The nanobody in this review covered a mostly helical patch of 4-oxalocrotonate tautomerase from Saccharophagus degradans. Acidic side chains lay among small polar and nonpolar ones on this surface, with a loop along one edge. All structures and binding effects described here came from computation, and none was measured.

Target sequence: MPFIHIQSLPVSESHFSLNRILPAVSHDFSTALEMSQDFITVTWQFYPPNSYCVGGRVSPSQPKHTHPVLIEVFAPDFNSPEKIETMLTVVANSVAAHASIDVKNIFASFRPARAGQVFSNGVVEYW

Starting nanobody: EVQLVESGGGLVQAGGSLRLSCVASGIDVGKRIMAWYRQPPGNERDWVATIVKSLTFYADSVKGRFTVSRDNAKNTLYLQMNSLEPEDTATYYCWDLRNNIWGQGTLVTVSS

The predicted pose of the binder on its target:
Amino acid sequence: MPFIHIQSLPVSESHFSLNRILPAVSHDFSTALEMSQDFITVTWQFYPPNSYCVGGRVSPSQPKHTHPVLIEVFAPDFNSPEKIETMLTVVANSVAAHASIDVKNIFASFRPARAGQVFSNGVVEYW
Amino acid sequence: EVQLVESGGGLVQAGGSLRLSCVASGIDVGKRIMAWYRQPPGNERDWVATIVKSLTFYADSVKGRFTVSRDNAKNTLYLQMNSLEPEDTATYYCWDLRNNIWGQGTLVTVSS
Repeated sequence: MPFIHIQSLPVSESHFSLNRILPAVSHDFSTALEMSQDFITVTWQFYPPNSYCVGGRVSPSQPKHTHPVLIEVFAPDFNSPEKIETMLTVVANSVAAHASIDVKNIFASFRPARAGQVFSNGVVEYW
Repeated sequence: EVQLVESGGGLVQAGGSLRLSCVASGIDVGKRIMAWYRQPPGNERDWVATIVKSLTFYADSVKGRFTVSRDNAKNTLYLQMNSLEPEDTATYYCWDLRNNIWGQGTLVTVSS
């Protein structure tokens, strides 16, 4: 942990490459939060065309100014409000910069992980 | 009592350079998440750059041409703008995330 899950409609931009984007996001998050990348997971899942509705409208591919790219940060509930602010800001701005997405078209939220409710490294984790 | 005051805007020819300043009071620029936005005439504010700790992030339209930095001794955020294009014409604002505070803006006009 942290787990960063990114979801969007299909991106048809020719220079869009998850092989480049995801390590860059992981690195930026690692730097800002002063943690090893070994603890950071970043995933990007694409919805099928027309599987994402906003304002009553669907789209076959990721629009520039609607259907925000969705980001969830799942991390322990001991993180301070200041750290959470940093996590959300870094991940949103990193995705915007590396994936060429308008930062205003990103919706990012924090989901707290509770002690005793995470299995990792062969054990249930407590803190 | 947080105040942000932008300065350094003006008229410049395409290809030219300007450095914008944002002097802050009531906050420590070095410890804050800060950003630059711009509002072209008749349009909404667009993101330009964000600085978080030692990291900087840029919109595609300005990458390689603009650099955000800060001088903690002067409590000032900078935007160095090089290779200016007419499309960079806008009022530029600095922004403090935590307080949701904007400065008054400084106008940059790039002539062809």

Residues are numbered sequentially along each chain, so nanobody positions do not follow an antibody numbering scheme. In the starting model, the binder's I33 (CDR1), L97 and R98 (both CDR3) gathered around target E85. From CDR2, T50 hydrogen-bonded to target N93, V52 lay against V90, and L55 and F57 covered a stretch running from D28 to A97. The binder's framework residues R45, W47, D60 and K63 met the target between A96 and K104. Each candidate was made from the best design so far, called the reference, and compared with it.

Candidate 1 combined I33T in CDR1 with N99S in CDR3, and predicted affinity was higher. The binder's I33 had rested on target E85 and T89, whereas the smaller, more polar threonine kept only T89. Position 99 had no lasting contact in either form. CDR2 settled differently too: V52 moved from target V90 to T89, K53 reached T86, and F57 picked up V90. The gain could not be assigned to either change alone, and both passed into the new reference.

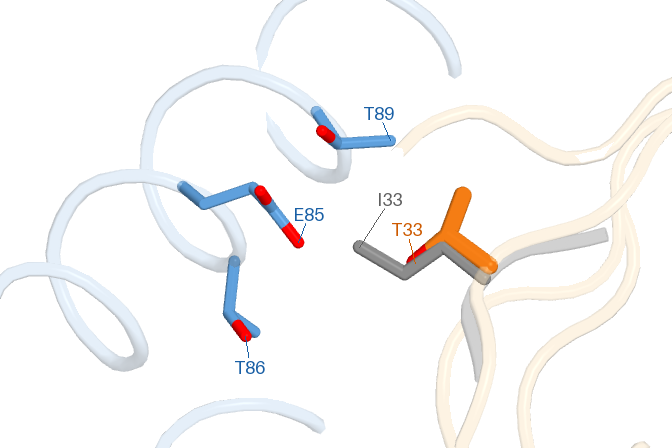
I33T beside target E85, T86 and T89, with the old side chain in gray, the new one in orange and target residues in blue. These views use one predicted model apiece and draw its polar contacts as dashes; the description keeps to bonds found in a majority of the models.

Candidate 2, with K53R in CDR2, was a much poorer predicted binder. Arginine kept the lysine's contact with target T86 and added a hydrogen bond to the backbone of A32, while binder V52 regained target V90. These contacts did not explain the loss, a reminder that an extra hydrogen bond need not improve a design.

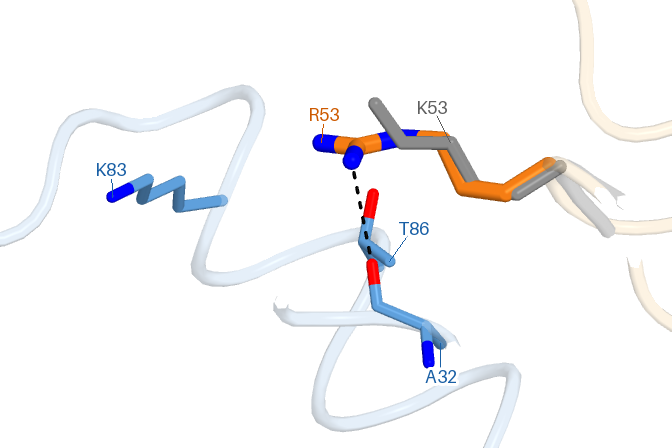
K53R with target A32, K83 and T86.

In candidate 3, R98G in CDR3 had a strongly negative predicted effect. The binder's arginine had formed a salt bridge with target E85, which glycine cannot do. No reliable binding mode emerged, so the new contacts were unknown, but losing the charge pair was a plausible cause.

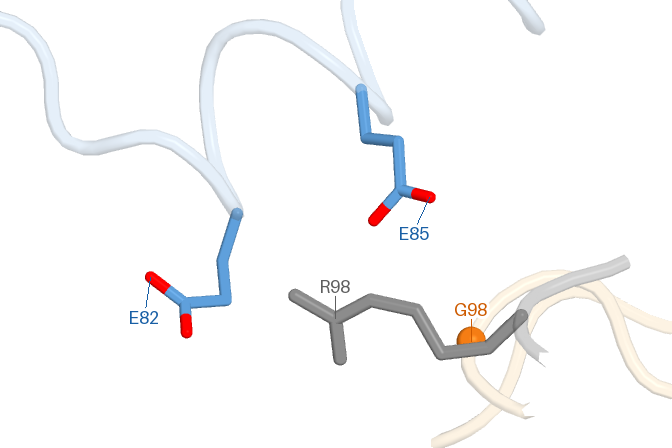
R98G with target E82 and E85.

Candidate 4 introduced L97V in CDR3 and was predicted to bind more tightly. The binder's leucine had pressed against target E85 and T89, while the shorter valine only grazed T89. Less contact was not an obvious route to a gain, though trimming a nonpolar group beside the charged E85 may have eased crowding. This candidate became the reference.

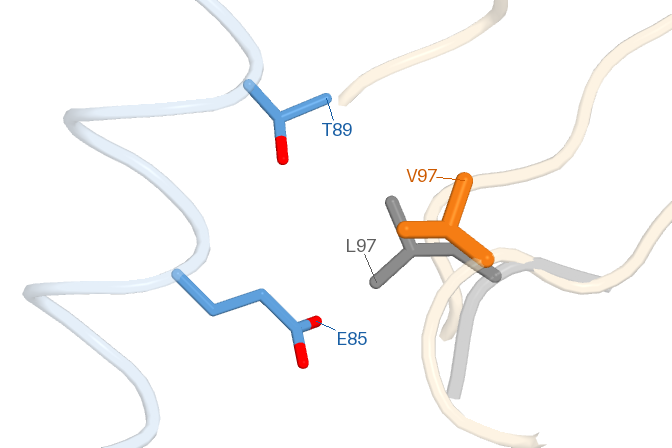
L97V with target E85 and T89.

Candidate 5 paired K53R with F57I, both in CDR2, and predicted affinity was far lower. In the reference, the ring of F57 spanned target D28, V90, N93, S94 and A97, a broad area for isoleucine to cover. The variant could not be placed with confidence, and because K53R had already been costly in an earlier background, the share due to F57I stayed unclear.

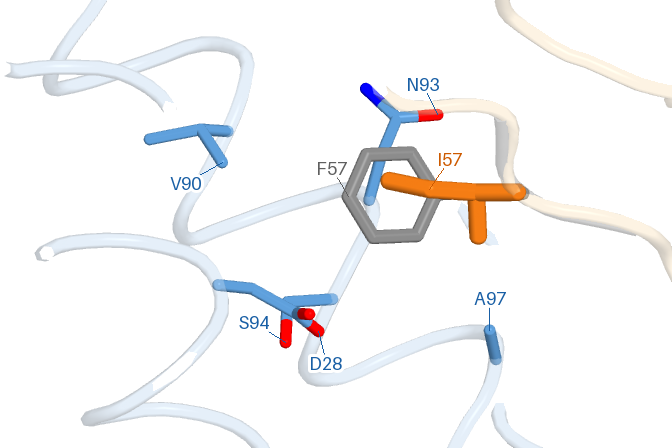
F57I with target D28, V90, N93, S94 and A97, the variant laid onto the earlier design's pose.

Y58I in CDR2 and R98S in CDR3 made up candidate 6, which was predicted to bind far more weakly. The binder's Y58 had only brushed target A97, whereas R98 had both lain against target E85 and paired with its charge. The modelled complex was too uncertain to interpret. Loss of the arginine was the likelier cause in light of R98G, although Y58I may have contributed.

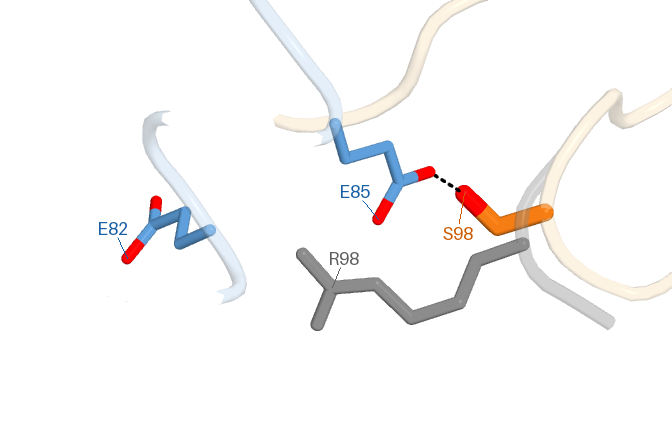
R98S with target E82 and E85.

For candidate 7, carrying T33H in CDR1 and Y58F in CDR2, the predicted effect was positive. Where threonine had touched only target T89, histidine lay against E85, T86 and T89 and hydrogen-bonded to E85 and T86. Its compact ring can both donate and accept hydrogen bonds, which suits a patch of carboxylate and hydroxyl groups. Binder position 58 remained at the margin of target A97, and K53 drew back from T86. The contacts pointed toward histidine as the source of the gain, but it was not tested separately. Both changes entered the reference.

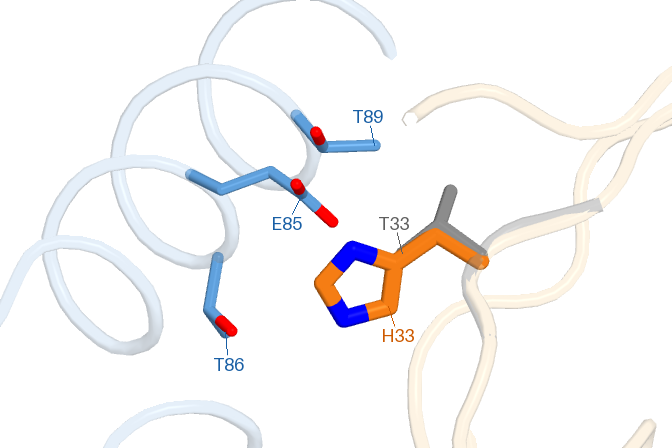
T33H with target E85, T86 and T89.

Candidate 8 made the single change F57Y, which was predicted to be highly deleterious. The added hydroxyl brought a hydrogen bond to target D28, but the ring lost V90, which binder V52 took up. Farther away, binder W47 lost its hold on target A96 and A97, and binder D60 no longer nestled against S100. Accommodating the hydroxyl may have shifted the nanobody enough to loosen its framework contacts.

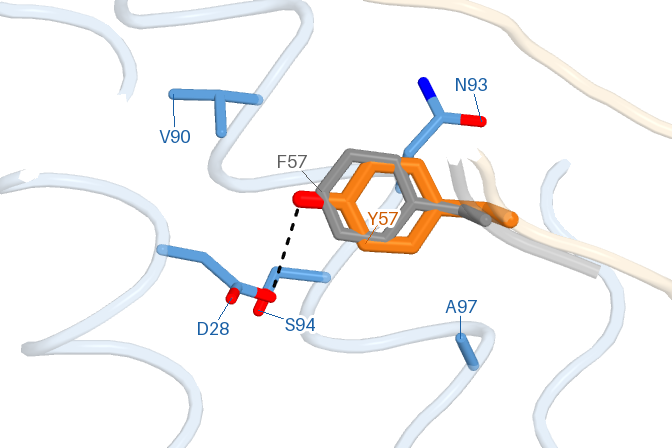
F57Y with target D28, V90, N93, S94 and A97.

With K53E and R98Y, candidate 9 was a far poorer predicted binder. The binder's K53 had only skimmed target A32 and T86, while R98 had held the salt bridge to E85. Together the changes removed two positive charges and added a negative one near an acidic surface. That mismatch was a reasonable suspect, but no dependable pose was found and the two effects could not be separated.

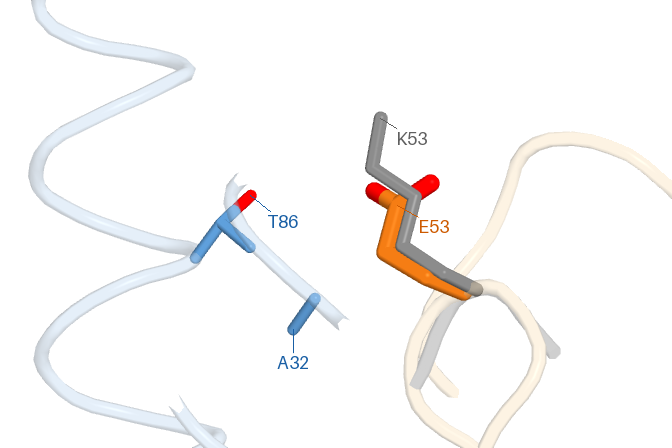
K53E with target A32 and T86.

Candidate 10 carried H33A and V52T, and predicted affinity fell sharply. Alanine gave up the histidine's hydrogen bonds to target E85 and T86 and scarcely reached T89. The polar threonine at binder position 52 made only glancing contact with target T89 and V90, where valine had sat firmly on T89. Binder D60 also lost its packing against target S100. Either change could have contributed by thinning contact with the helix.

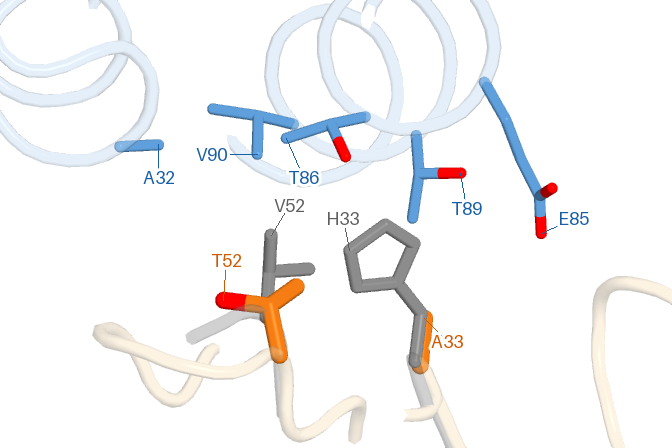
H33A and V52T with target A32, E85, T86, T89 and V90.

Candidate 11 contained F57L alone and was predicted to bind much more weakly. Leucine kept target N93, S94 and A97 but no longer reached D28 or V90. Binder W47 gained contact with target N93, while D60 sat less closely on S100. Hydrophobic character alone was apparently not enough here, and together with F57Y this suggested a site fitted to a flat ring with no hydroxyl.

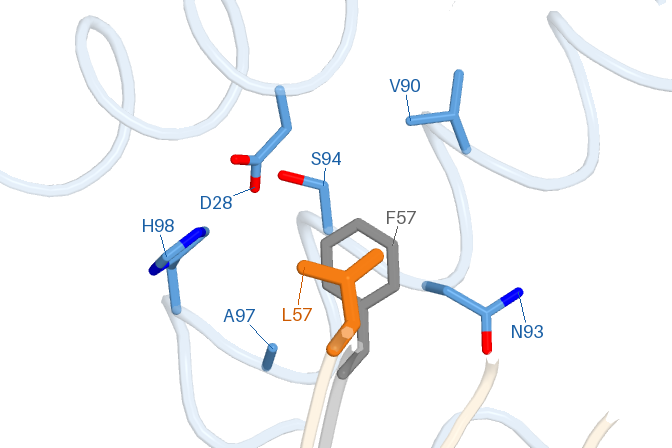
F57L with target D28, V90, N93, S94, A97 and H98.

T50S in CDR2, the change in candidate 12, was predicted to be neutral. Serine preserved the hydrogen bond to target N93 but lost the threonine's packing there, while binder V52 and K53 gained contact with target V90 and T86, respectively. The hydroxyl therefore seemed to matter more than the methyl group. The reference kept T50.

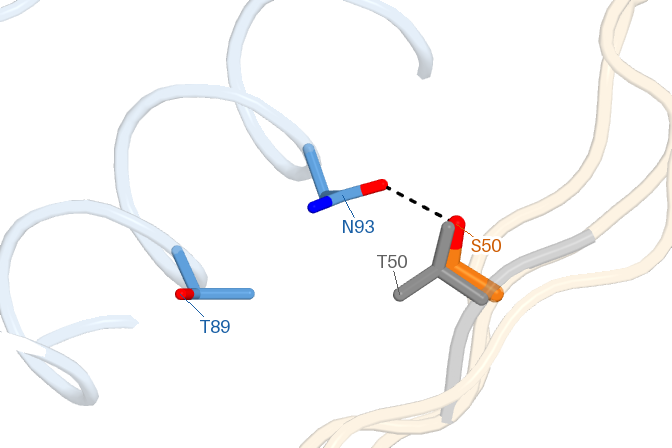
T50S with target T89 and N93.

Candidate 13, with L55G in CDR2, had much lower predicted affinity. The binder's leucine had covered target D28, T31 and A32, and the glycine variant yielded no trustworthy pose. Removing the side chain presumably left that part of the helix uncovered, and may also have made the binder's loop more flexible.

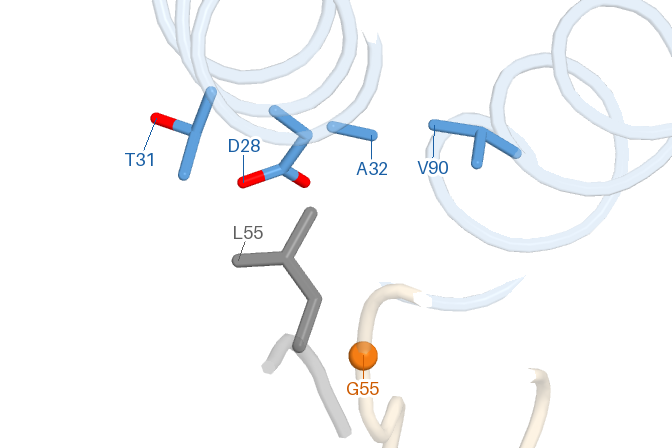
L55G with target D28, T31, A32 and V90.

Candidate 14 joined F57L to V97A, and the predicted effect was strongly negative. The binder's V97 had hardly touched target T89, whereas F57 had been central to the interface. The variant's placement was uncertain. F57L had caused a large predicted loss by itself, so little could be learned about alanine at binder position 97.

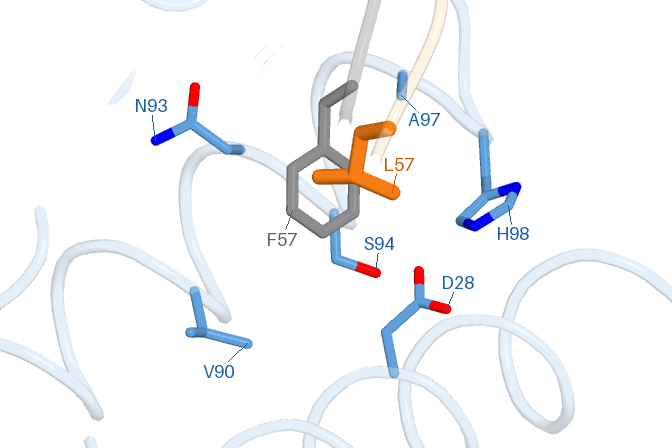
F57L with target D28, V90, N93, S94, A97 and H98.

L55F and F58S together made candidate 15 a much poorer predicted binder, with no convincing binding mode. Phenylalanine may have been too bulky for the leucine's place on target D28, T31 and A32. The binder's F58 had little contact with target A97, but replacing it with serine could have disturbed the nanobody's own packing. Neither explanation was isolated.

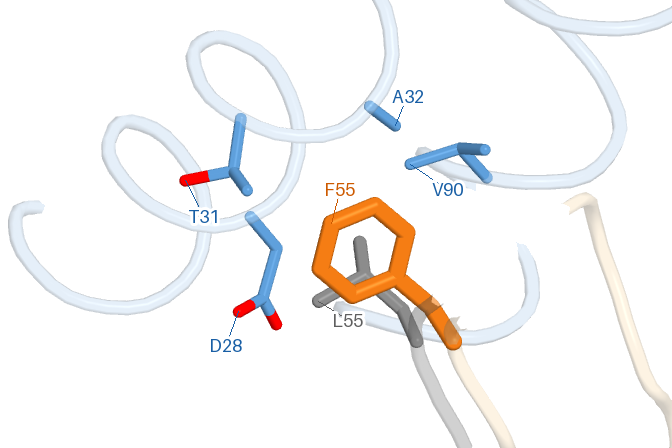
L55F with target D28, T31, A32 and V90.

Candidate 16 combined T50S and R98G, a pairing predicted to be very deleterious. Serine again kept the hydrogen bond to target N93, and binder V52 and K53 again gained target V90 and T86. Glycine at position 98 barely met target E85, and the salt bridge was gone. Since T50S alone had been neutral and R98G alone costly, the missing arginine most likely accounted for the loss.

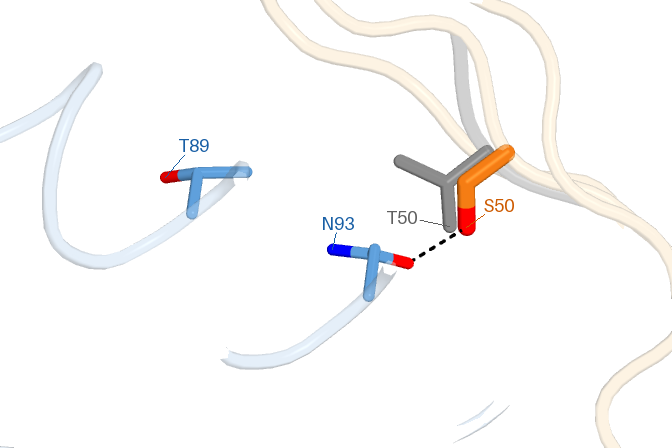
T50S with target T89 and N93.

Candidate 17, with H33K, was predicted to bind more weakly. Lysine retained contact with target E85, T86 and T89, kept a hydrogen bond to T86, and formed salt bridges with E82 and E85. Binder K53 also gained a hydrogen bond to the backbone of target A32. The contacts alone did not account for the decline. The cost of ordering and desolvating a long, charged side chain may have outweighed the new charge pairs.

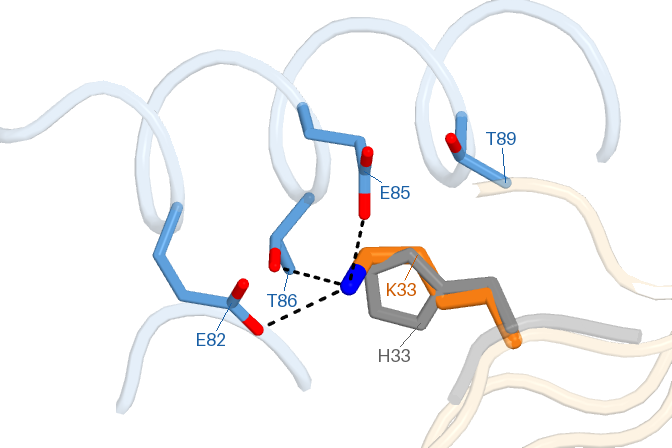
H33K with target E82, E85, T86 and T89.

In candidate 18, K53Y and L55V gave far lower predicted affinity. Tyrosine settled on target T86, which lysine had only brushed, and valine touched the same D28, T31 and A32 as leucine. No lost contact explained the result. The shorter, branched valine may have fitted less well, or tyrosine may have crowded the binder's loop.

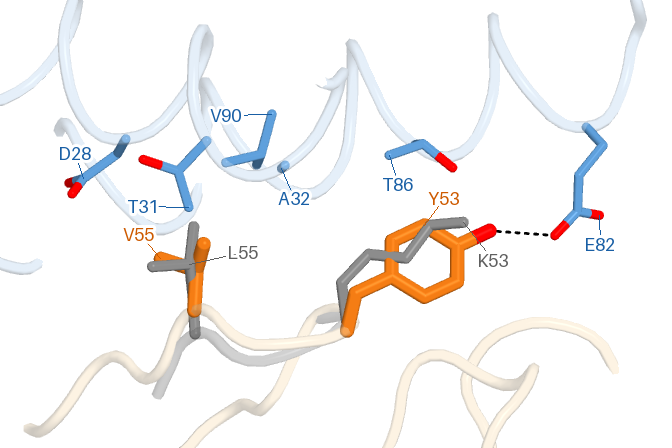
L55V and K53Y with target D28, T31, A32, E82, T86 and V90.

The best design overall was candidate 7, which differed from the start by I33H, Y58F, L97V and N99S. It was predicted to bind far more tightly than the starting nanobody, and its interface was modelled with confidence.

Final nanobody: EVQLVESGGGLVQAGGSLRLSCVASGIDVGKRHMAWYRQPPGNERDWVATIVKSLTFFADSVKGRFTVSRDNAKNTLYLQMNSLEPEDTATYYCWDVRSNIWGQGTLVTVSS

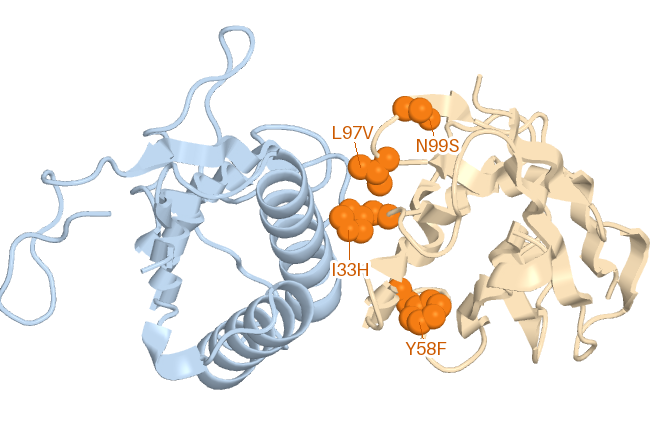
The whole final complex, with the target in pale blue, the binder in pale orange and the side chains that differ from the start as orange spheres.

The predictions favored a binder that met target E85 with arginine at position 98 and the E85, T86 and T89 patch with histidine at 33, with the smaller valine preferred to leucine nearby at 97. In CDR2, they favored phenylalanine at 57 to span target D28, V90, N93, S94 and A97, and leucine at 55 to cover D28, T31 and A32. Either threonine or serine at binder position 50 supplied a hydroxyl for target N93. The binder's V52 rested on target T89, and its framework residues Y37, R45, W47, D60 and K63 held the edge from target A96 to K104, although no variant isolated their contributions.

The predictions argued against removing the binder's R98, shrinking or hydroxylating F57, stripping L55 to glycine, or replacing K53, although only arginine was tested alone there. They also gave no reason to pursue extra polar contacts for their own sake: K53R, F57Y and H33K each added a hydrogen bond or salt bridge to this target, and each lowered predicted affinity.